# Shaping a minibinder for S-adenosylmethionine decarboxylase

How can a binder cover a surface where oily and polar groups lie side by side? Burying hydrocarbon is favorable, but stripping water from a polar group costs energy unless a new partner replaces it. This site on S-adenosylmethionine decarboxylase from Ktedonobacteria poses that problem, with strands that mix aromatic, aliphatic, polar and charged side chains.

Target sequence: MTTPPVGLHILSELYDCERVGKIDKQTLSEKVAQLVRENQLTQIGALYHEFEGGGITAVIPLAESHIALHTWPELAYVTLEVYVCNYTRDNSNAARNVHQAIAELFAPGRMQTHELTR

Starting minibinder, 92 residues: GNGGTGSGRSKAARAARGLRALADELEDPDHREVFEAAAEAVLDPAKLERLFQLLPKMENLELYKKYFVYAYVHLVYPEAGIRVLEEIERQQ

In silico complex, binder last:
């Protein structure tokens, strides 16, 4: 039995994010929700977990995609991923736009991005 | 290019710590077993198969907590993370 259509997985490593430790969980949550709305995506949930020492892991399911990110303030480092499932329509442009907008919140000095399709 | 401080070990340590912290807050022993198995698997890939066998035990867990298993496994082992995501989608 063949697997249903796959989506686009955008994975980025953000380096030299010198301000990442100054972005608290509440502020990040509000900014991400705004960016999702501005890109016409529907957020259906979110969980933000803050570690002792300041790192954050966030998972944000969207109607046809999801966002996950992890921060390491002690390394000025962020991983960001956006995954879209394209079973009803092509969400790739919205995913790329949201990915870029979220990455810019962290003001990375350098970013390395990999895209995978399934 | 990632700063050269063993970022892979940093990812695995962060993932194990996050999974264990969440496991400690779960009341259902089946859910705790999945999270602990995930924490072990991110530190030792030989344990991924056991994690995959246990994933059905989180079927009744809240969706956003299932996504933490996905997020931490994917952080360390992207292909294993996708298998976790596929199981979450099957359970929904």
């Amino acid at each position: 039995m063949t697997t249903p259509p796959v989506g686009l997985h955008i994975l980025s490593e953000l380096y030299d994010c010198e301000r990442v430790g100054k972005i608290d969980k509440q502020t990040l949550s509000e900014k991400v929700a705004q960016l999702v709305r501005e890109n016409q995506l529907t957020q259906i949930g979110a969980l933000y977990h803050e570690f002792e020492g300041g790192g954050i892991t966030a998972v944000i399911p969207l109607a046809e995609s999801h966002i996950a990110l992890h921060t390491w303030p002690e390394l000025a480092y962020v991983t960001l991923e956006v995954y879209v499932c394209n079973y009803t329509r092509d969400n790739s442009n919205a995913a790329r736009n949201v990915h870029q907008a979220i990455a810019e919140l962290f003001a990375p000095g350098r970013m390395q991005t990999h895209e995978l399709t399934r | 290019g990632n700063g050269g401080t063993g970022s892979g070990r940093s990812k695995a340590a962060r993932a194990a710590r996050g999974l264990r912290a969440l496991a400690d807050e779960l009341e259902d022993p089946d859910h705790r077993e999945v999270f602990e198995a995930a924490a072990e698997a991110v530190l030792d890939p030989a344990k991924l198969e056991r994690l995959f066998q246990l994933l059905p035990k989180m079927e009744n867990l809240e969706l956003y907590k299932k996504y933490f298993v996905y997020a931490y496994v994917h952080l360390v082992y992207p292909e294993a993370g996708i298998r976790v995501l596929e199981e979450i989608e099957r359970q929904q």

All structures and binding effects described here are computed predictions, not laboratory measurements. Each design is compared with its parent, the best design so far, and mutations always belong to the binder.

## Design 1: K11A and Y67W

On binder helix 1, K11 forms a salt bridge with target E13 and lies against W72 and Y77. On helix 4, Y67 meets target V59, P61 and H66. What happens when the first shrinks and the second grows?

Result: A large predicted loss, with no reliable placement on the target. Lost lysine contacts or crowding by tryptophan could be responsible, but their effects cannot be separated.

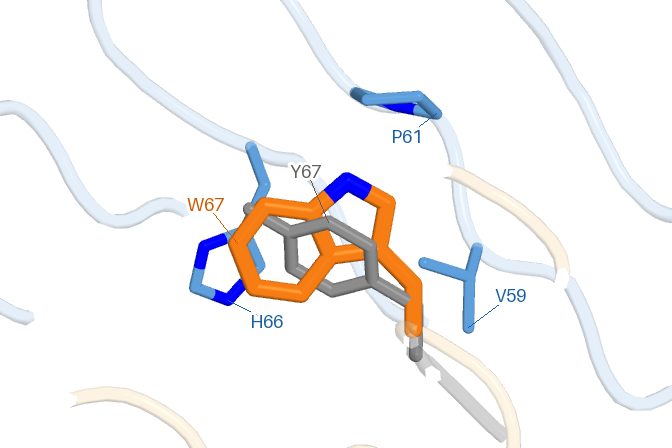
Y67W near target V59, P61 and H66, with the old side chain gray, the new one orange and target residues blue. Dashes in these pictures mark polar contacts in a single prediction; the text goes by what most predictions agree on, which may be fewer bonds.

## Design 2: L22S and A71F

Binder L22 grazes target H49, while A71 lightly touches target V59, A68 and H70. How do a small polar group and an aromatic ring fare in their places?

Result: The predicted loss is large, and the binding arrangement becomes uncertain. Phenylalanine may not fit, or serine may weaken helix 1.

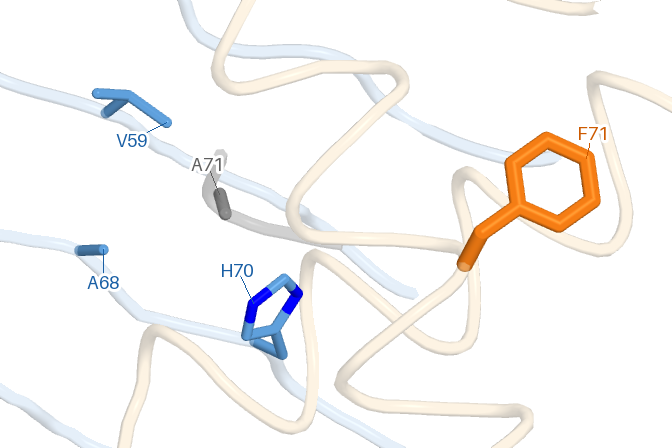
A71F overlaid on the parent's pose, beside target V59, A68 and H70.

## Design 3: R14Y

Binder R14, on helix 1, rests against target F51 and W72, hydrogen-bonds to the T71 backbone and pairs with E74. What does tyrosine do here?

Result: It brings a large predicted loss and no convincing complex. A ring can pack against aromatics, but probably cannot reproduce arginine's flexible reach and polar contacts.

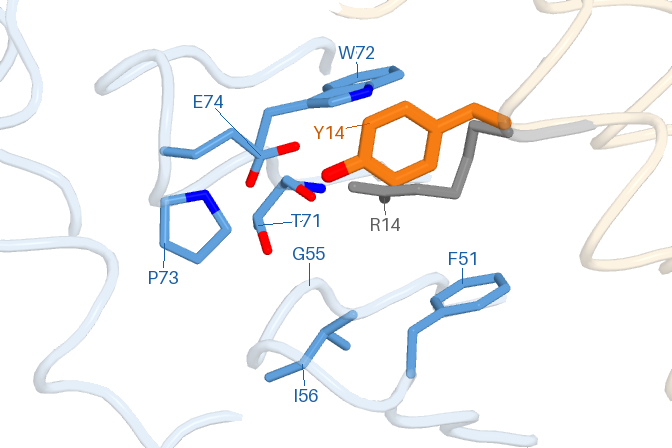
R14Y overlaid on the parent's pose, near target F51, T71, W72 and E74.

## Design 4: R14I

What if the same arginine, lying along target F51 and W72, becomes a purely hydrophobic isoleucine?

Result: Again the predicted loss is large, leaving the binder's position unresolved. The short, branched side chain cannot hydrogen-bond to the target backbone, which is probably part of the cost.

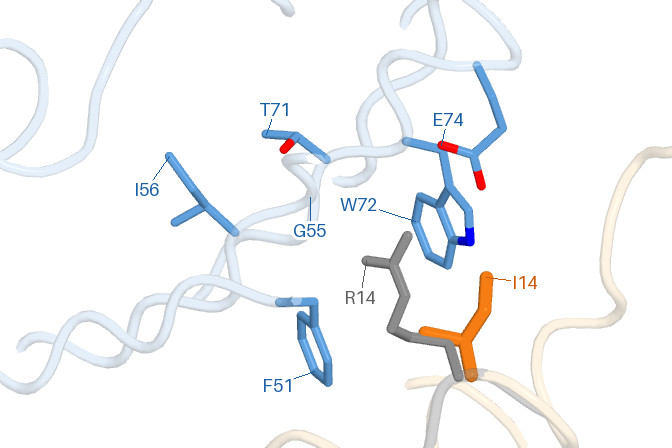
R14I overlaid on the parent's pose, near target F51, T71, W72 and E74.

## Design 5: K11P

Binder K11 spans target E13, W72 and Y77. How does proline compare?

Result: A predicted loss. P11 only brushes target W72. Elsewhere, binder Y67 leaves target V59, and binder E89 gains a salt bridge to target R118. Proline lacks both lysine's reach and a backbone NH, so it may disturb the helix as well as remove contacts.

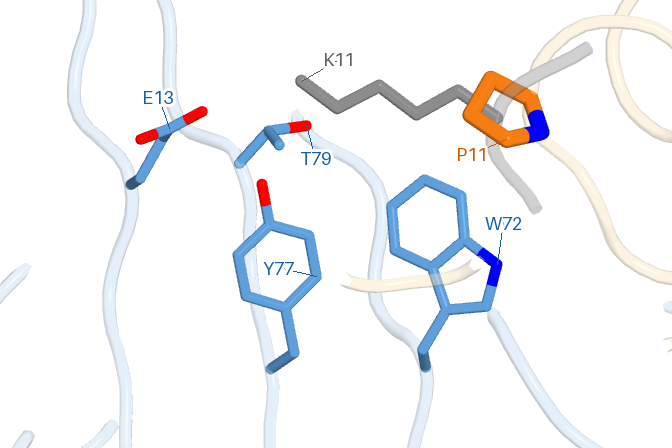
K11P beside target E13, W72, Y77 and T79.

## Design 6: L75K

Binder L75, on helix 4, nestles against target H70, W72 and T79. What follows from placing a positive charge there?

Result: A large predicted loss follows, with no dependable binding pose. These neighbors probably offer too little compensation for removing water from lysine's charged tip.

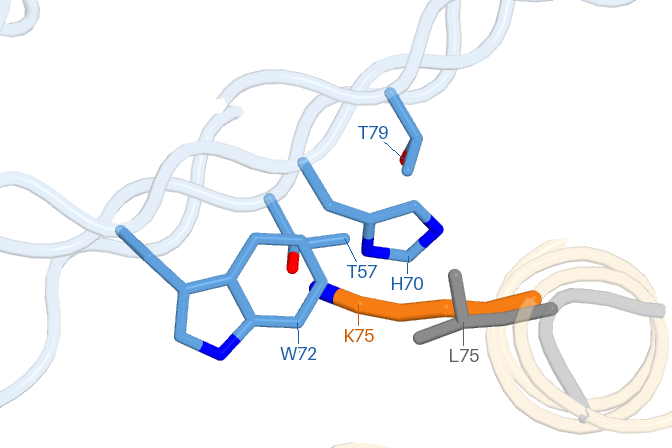
L75K overlaid on the parent's pose, among target T57, H70, W72 and T79.

## Design 7: T5V

Binder T5, early in helix 1, has no lasting contact with the target. Does exchanging its hydroxyl for a methyl matter?

Result: Predicted binding is essentially unchanged, and the starting design remains the parent. V5 reaches target Y15 and Y77, while binder K11 loses its packing against target W72 and Y77. The changes may cancel.

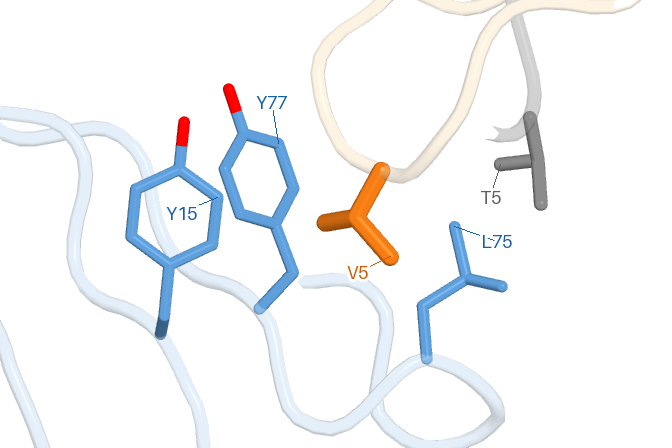
T5V near target Y15, L75 and Y77, with the parent overlaid on the new pose.

## Design 8: S7L and L75E

Binder S7 has no consistent target partner, and binder L75 sits against target H70, W72 and T79. What if the first turns hydrophobic and the second acidic?

Result: A large predicted gain makes this the new parent. L7 covers target Y77, and E75 hydrogen-bonds to target H70 and W72. Binder A71 adds a backbone hydrogen bond to target H70, and E89 pairs with target R118. The links from binder K11 to target E13 and from binder Y70 to target H66, a salt bridge and a hydrogen bond, disappear. Covering a ring and satisfying polar groups could both help, but neither mutation is tested alone.

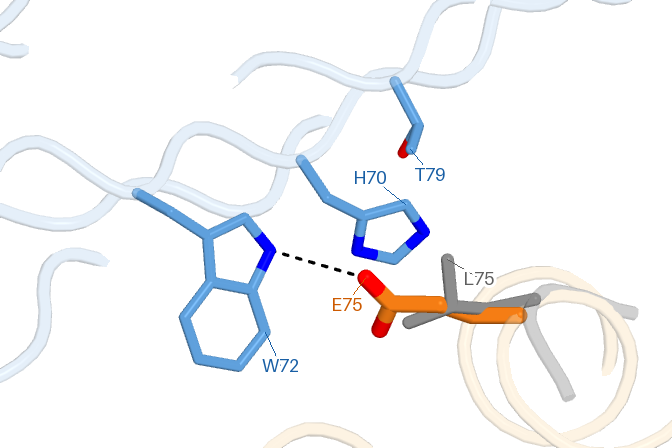
L75E among target H70, W72 and T79.

## Design 9: G18L

Binder G18, on helix 1, makes glancing contact with target H49 and F51. What does adding a leucine side chain do?

Result: Predicted binding suffers a large loss, and no clear pose emerges. Glycine's small size may be what lets the helix approach these rings.

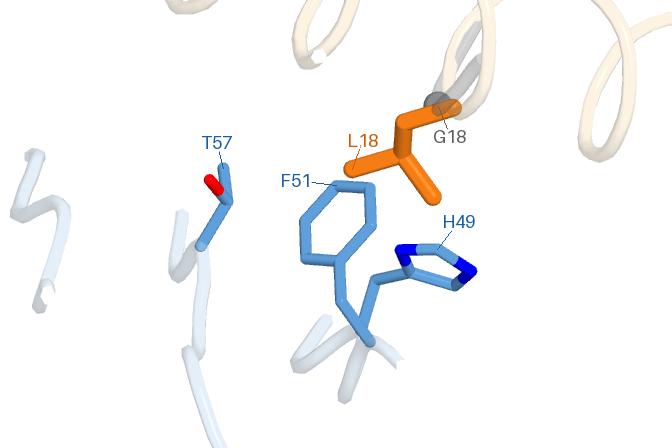
G18L overlaid on the parent's pose, near target H49, F51 and T57.

## Design 10: E89L

On helix 5, binder E89 forms a salt bridge with target R118. How does a hydrophobic residue compare?

Result: The exchange gives a predicted loss. Binder L89 and L85 both settle against target Y83, but that packing apparently does not repay the missing charge pair.

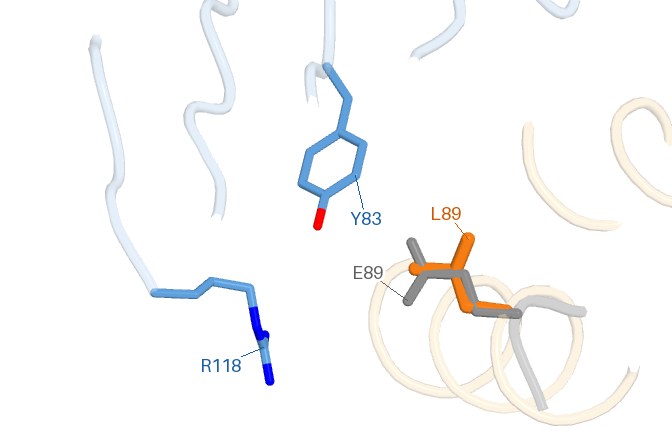
E89L beside target Y83 and R118.

## Design 11: S10W

Binder S10, on helix 1, touches target W72. What happens with a much larger tryptophan?

Result: There is a predicted loss. W10 lies against target E74 instead. Binder R14 gains hydrogen bonds to target T57 and the I56 backbone, while binder E75 trades its bonds to target H70 and W72 for one to T79. The bulky ring may shift the interface into a less favorable arrangement.

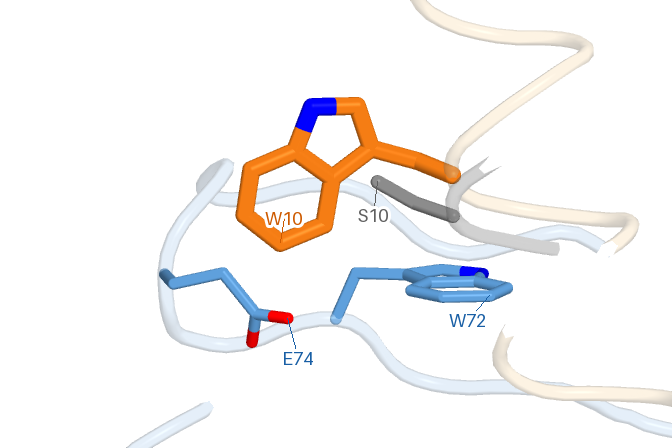
S10W beside target W72 and E74.

## Design 12: Y64E

Binder Y64, on helix 4, lies over target A46, L47 and P61. How does glutamate fare there?

Result: A predicted gain, and Y64E is carried forward. E64 keeps the same neighbors, binder L63 reaches target I44, and binder K11 loses its packing on target Y77. Glutamate's methylenes may supply enough packing while its charged end stays in water.

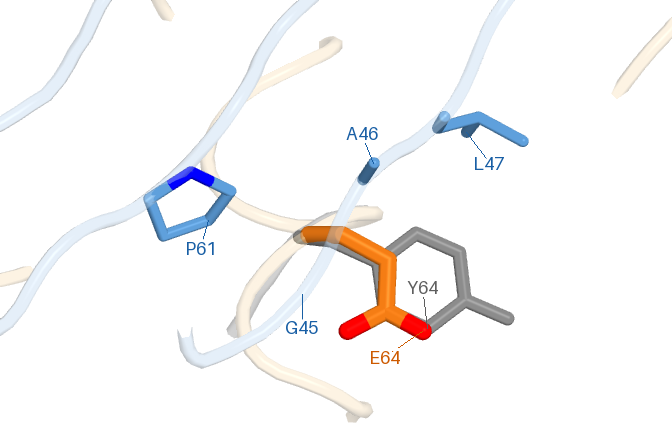
Y64E near target G45, A46, L47 and P61.

## Design 13: S10A and E64Y

Binder S10 contacts target W72, and E64 contacts target A46, L47 and P61. What if serine loses its hydroxyl and tyrosine returns?

Result: Together they cause a large predicted loss. A10 still meets target W72, but Y64 misses target A46, and binder L63 leaves target I44 and P61. Design 12 suggests that tyrosine contributes, while alanine's share is unknown.

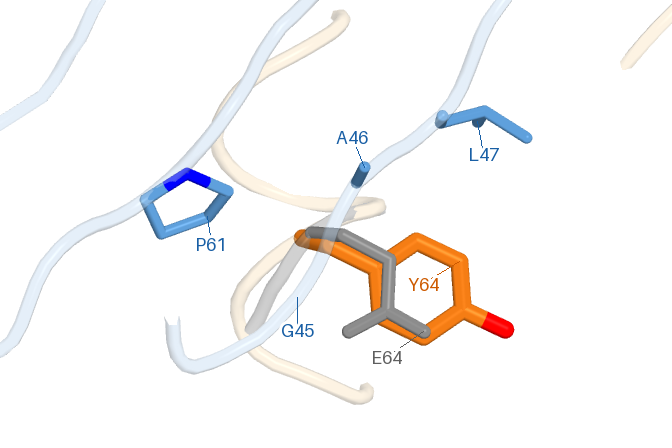
E64Y near target G45, A46, L47 and P61.

## Design 14: R14W

In this parent, binder R14 leans on target F51 and W72 and hydrogen-bonds to the T71 backbone. How does tryptophan compare?

Result: The predicted loss is large. W14 meets target H70 and W72 but loses F51 and the backbone bond. Binder S10 leaves target W72, and E75 loses its hydrogen bond to target H70, although binder L7 and Y72 gain contacts. As with tyrosine and isoleucine, hydrophobic surface seems a poor substitute for arginine's long stem and polar tip.

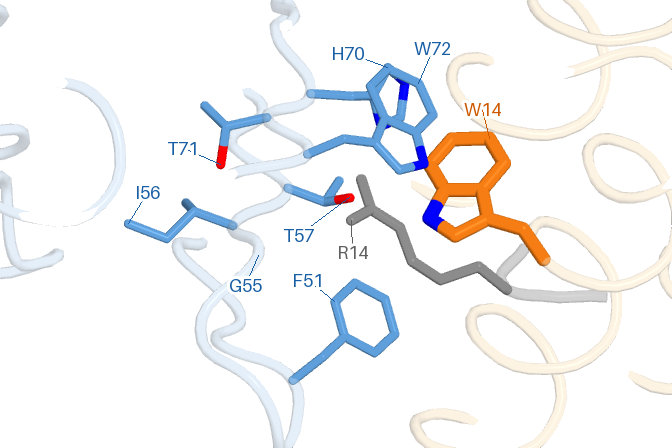
R14W among target F51, H70, T71 and W72.

## Design 15: Y72Q

Binder Y72, on helix 4, presses against target F51, T57 and H70. What does a slimmer amide do here?

Result: It yields a predicted gain, and this design becomes the parent. Q72 touches and hydrogen-bonds to target T57. Binder L22 now meets target L47 and H49, and K11 regains target Y77, though E75 loses its hydrogen bond to target H70. Removing the ring may let helix 1 fit more closely.

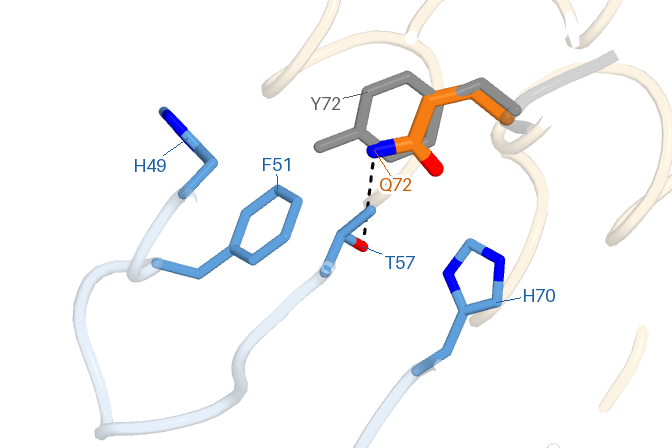
Y72Q near target H49, F51, T57 and H70.

## Design 16: E75Q

Binder E75 now contacts target H70 and T79, hydrogen-bonding to the latter. Does its charge matter?

Result: Predicted binding holds level, so the parent stays. Q75 keeps the packing against target H70 without the bond to T79, suggesting that neither that bond nor the negative charge is essential.

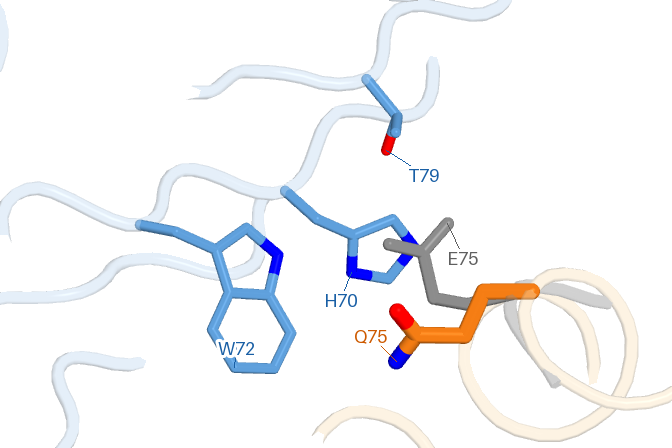
E75Q beside target H70, W72 and T79.

## Design 17: E64L

Binder E64 rests on the nonpolar target residues A46, L47 and P61. How does leucine suit them?

Result: A large predicted loss, with no trustworthy pose. Both leucine and tyrosine trail glutamate, hinting that charge or hydration matters here. The contacts alone do not explain so large an effect.

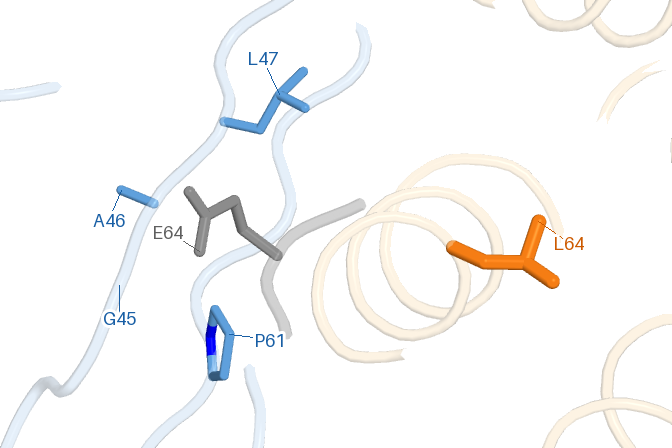
E64L overlaid on the parent's pose, near target G45, A46, L47 and P61.

## Design 18: Q72N and E75Q

Binder Q72 hydrogen-bonds to target T57, while E75 contacts target H70 and T79. What if the first is shortened and the second neutralized?

Result: No clear gain or loss is predicted, and the parent is kept. N72 only skims target T57 and H70, Q75 hydrogen-bonds to target H70, and binder L22 leaves target L47. New bonds from binder R14 to target T57 and the I56 backbone may compensate.

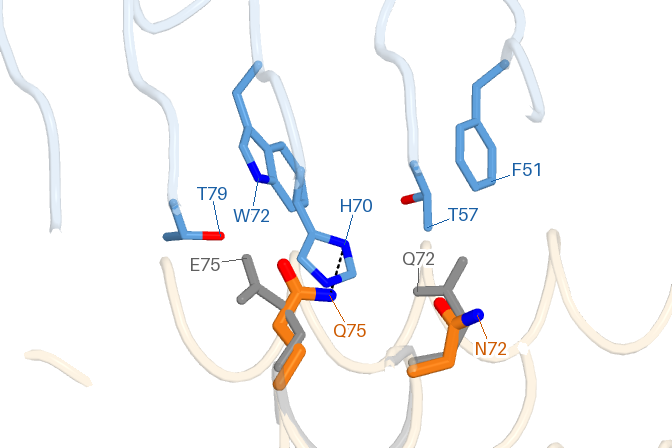
Q72N and E75Q among target F51, T57, H70, W72 and T79.

## What this target wants from a binder

Design 15 ranks best overall. It carries S7L, Y64E, Y72Q and L75E, with a confidently modelled interface and a large predicted gain over the start.

Its sequence: GNGGTGLGRSKAARAARGLRALADELEDPDHREVFEAAAEAVLDPAKLERLFQLLPKMENLELEKKYFVYAQVHEVYPEAGIRVLEEIERQQ

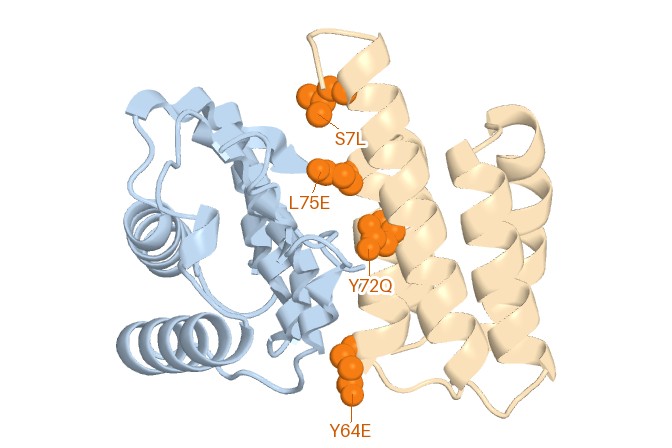
The final complex, with the target pale blue, the binder pale orange and side chains that differ from the start as orange spheres.

On binder helix 1, the predictions favor arginine at 14, which combines packing on target F51 and W72 with a bond to the T71 backbone. They also favor small residues at 10 and 18, and lysine over proline at 11. Leucine at 7 covers target Y77, though its benefit is seen only alongside L75E.

On helix 4, binder L63, Y67 and F68 cover the target's nonpolar I44, L47, V59 and P61, while binder Y70 hydrogen-bonds to target E81. None of these is varied alone. Around them, the predictions favor polar side chains: glutamate at 64, a compact amide at 72, and glutamate or glutamine at 75. On helix 5, they favor glutamate at 89 opposite target R118.

The predictions argue against bulk at binder positions 10 and 18, aromatic or branched replacements at 14, lysine at 75, and leucine at 64 or 89. Extra hydrophobic surface appears to be a poor trade here when it crowds the interface or displaces a well-placed polar group.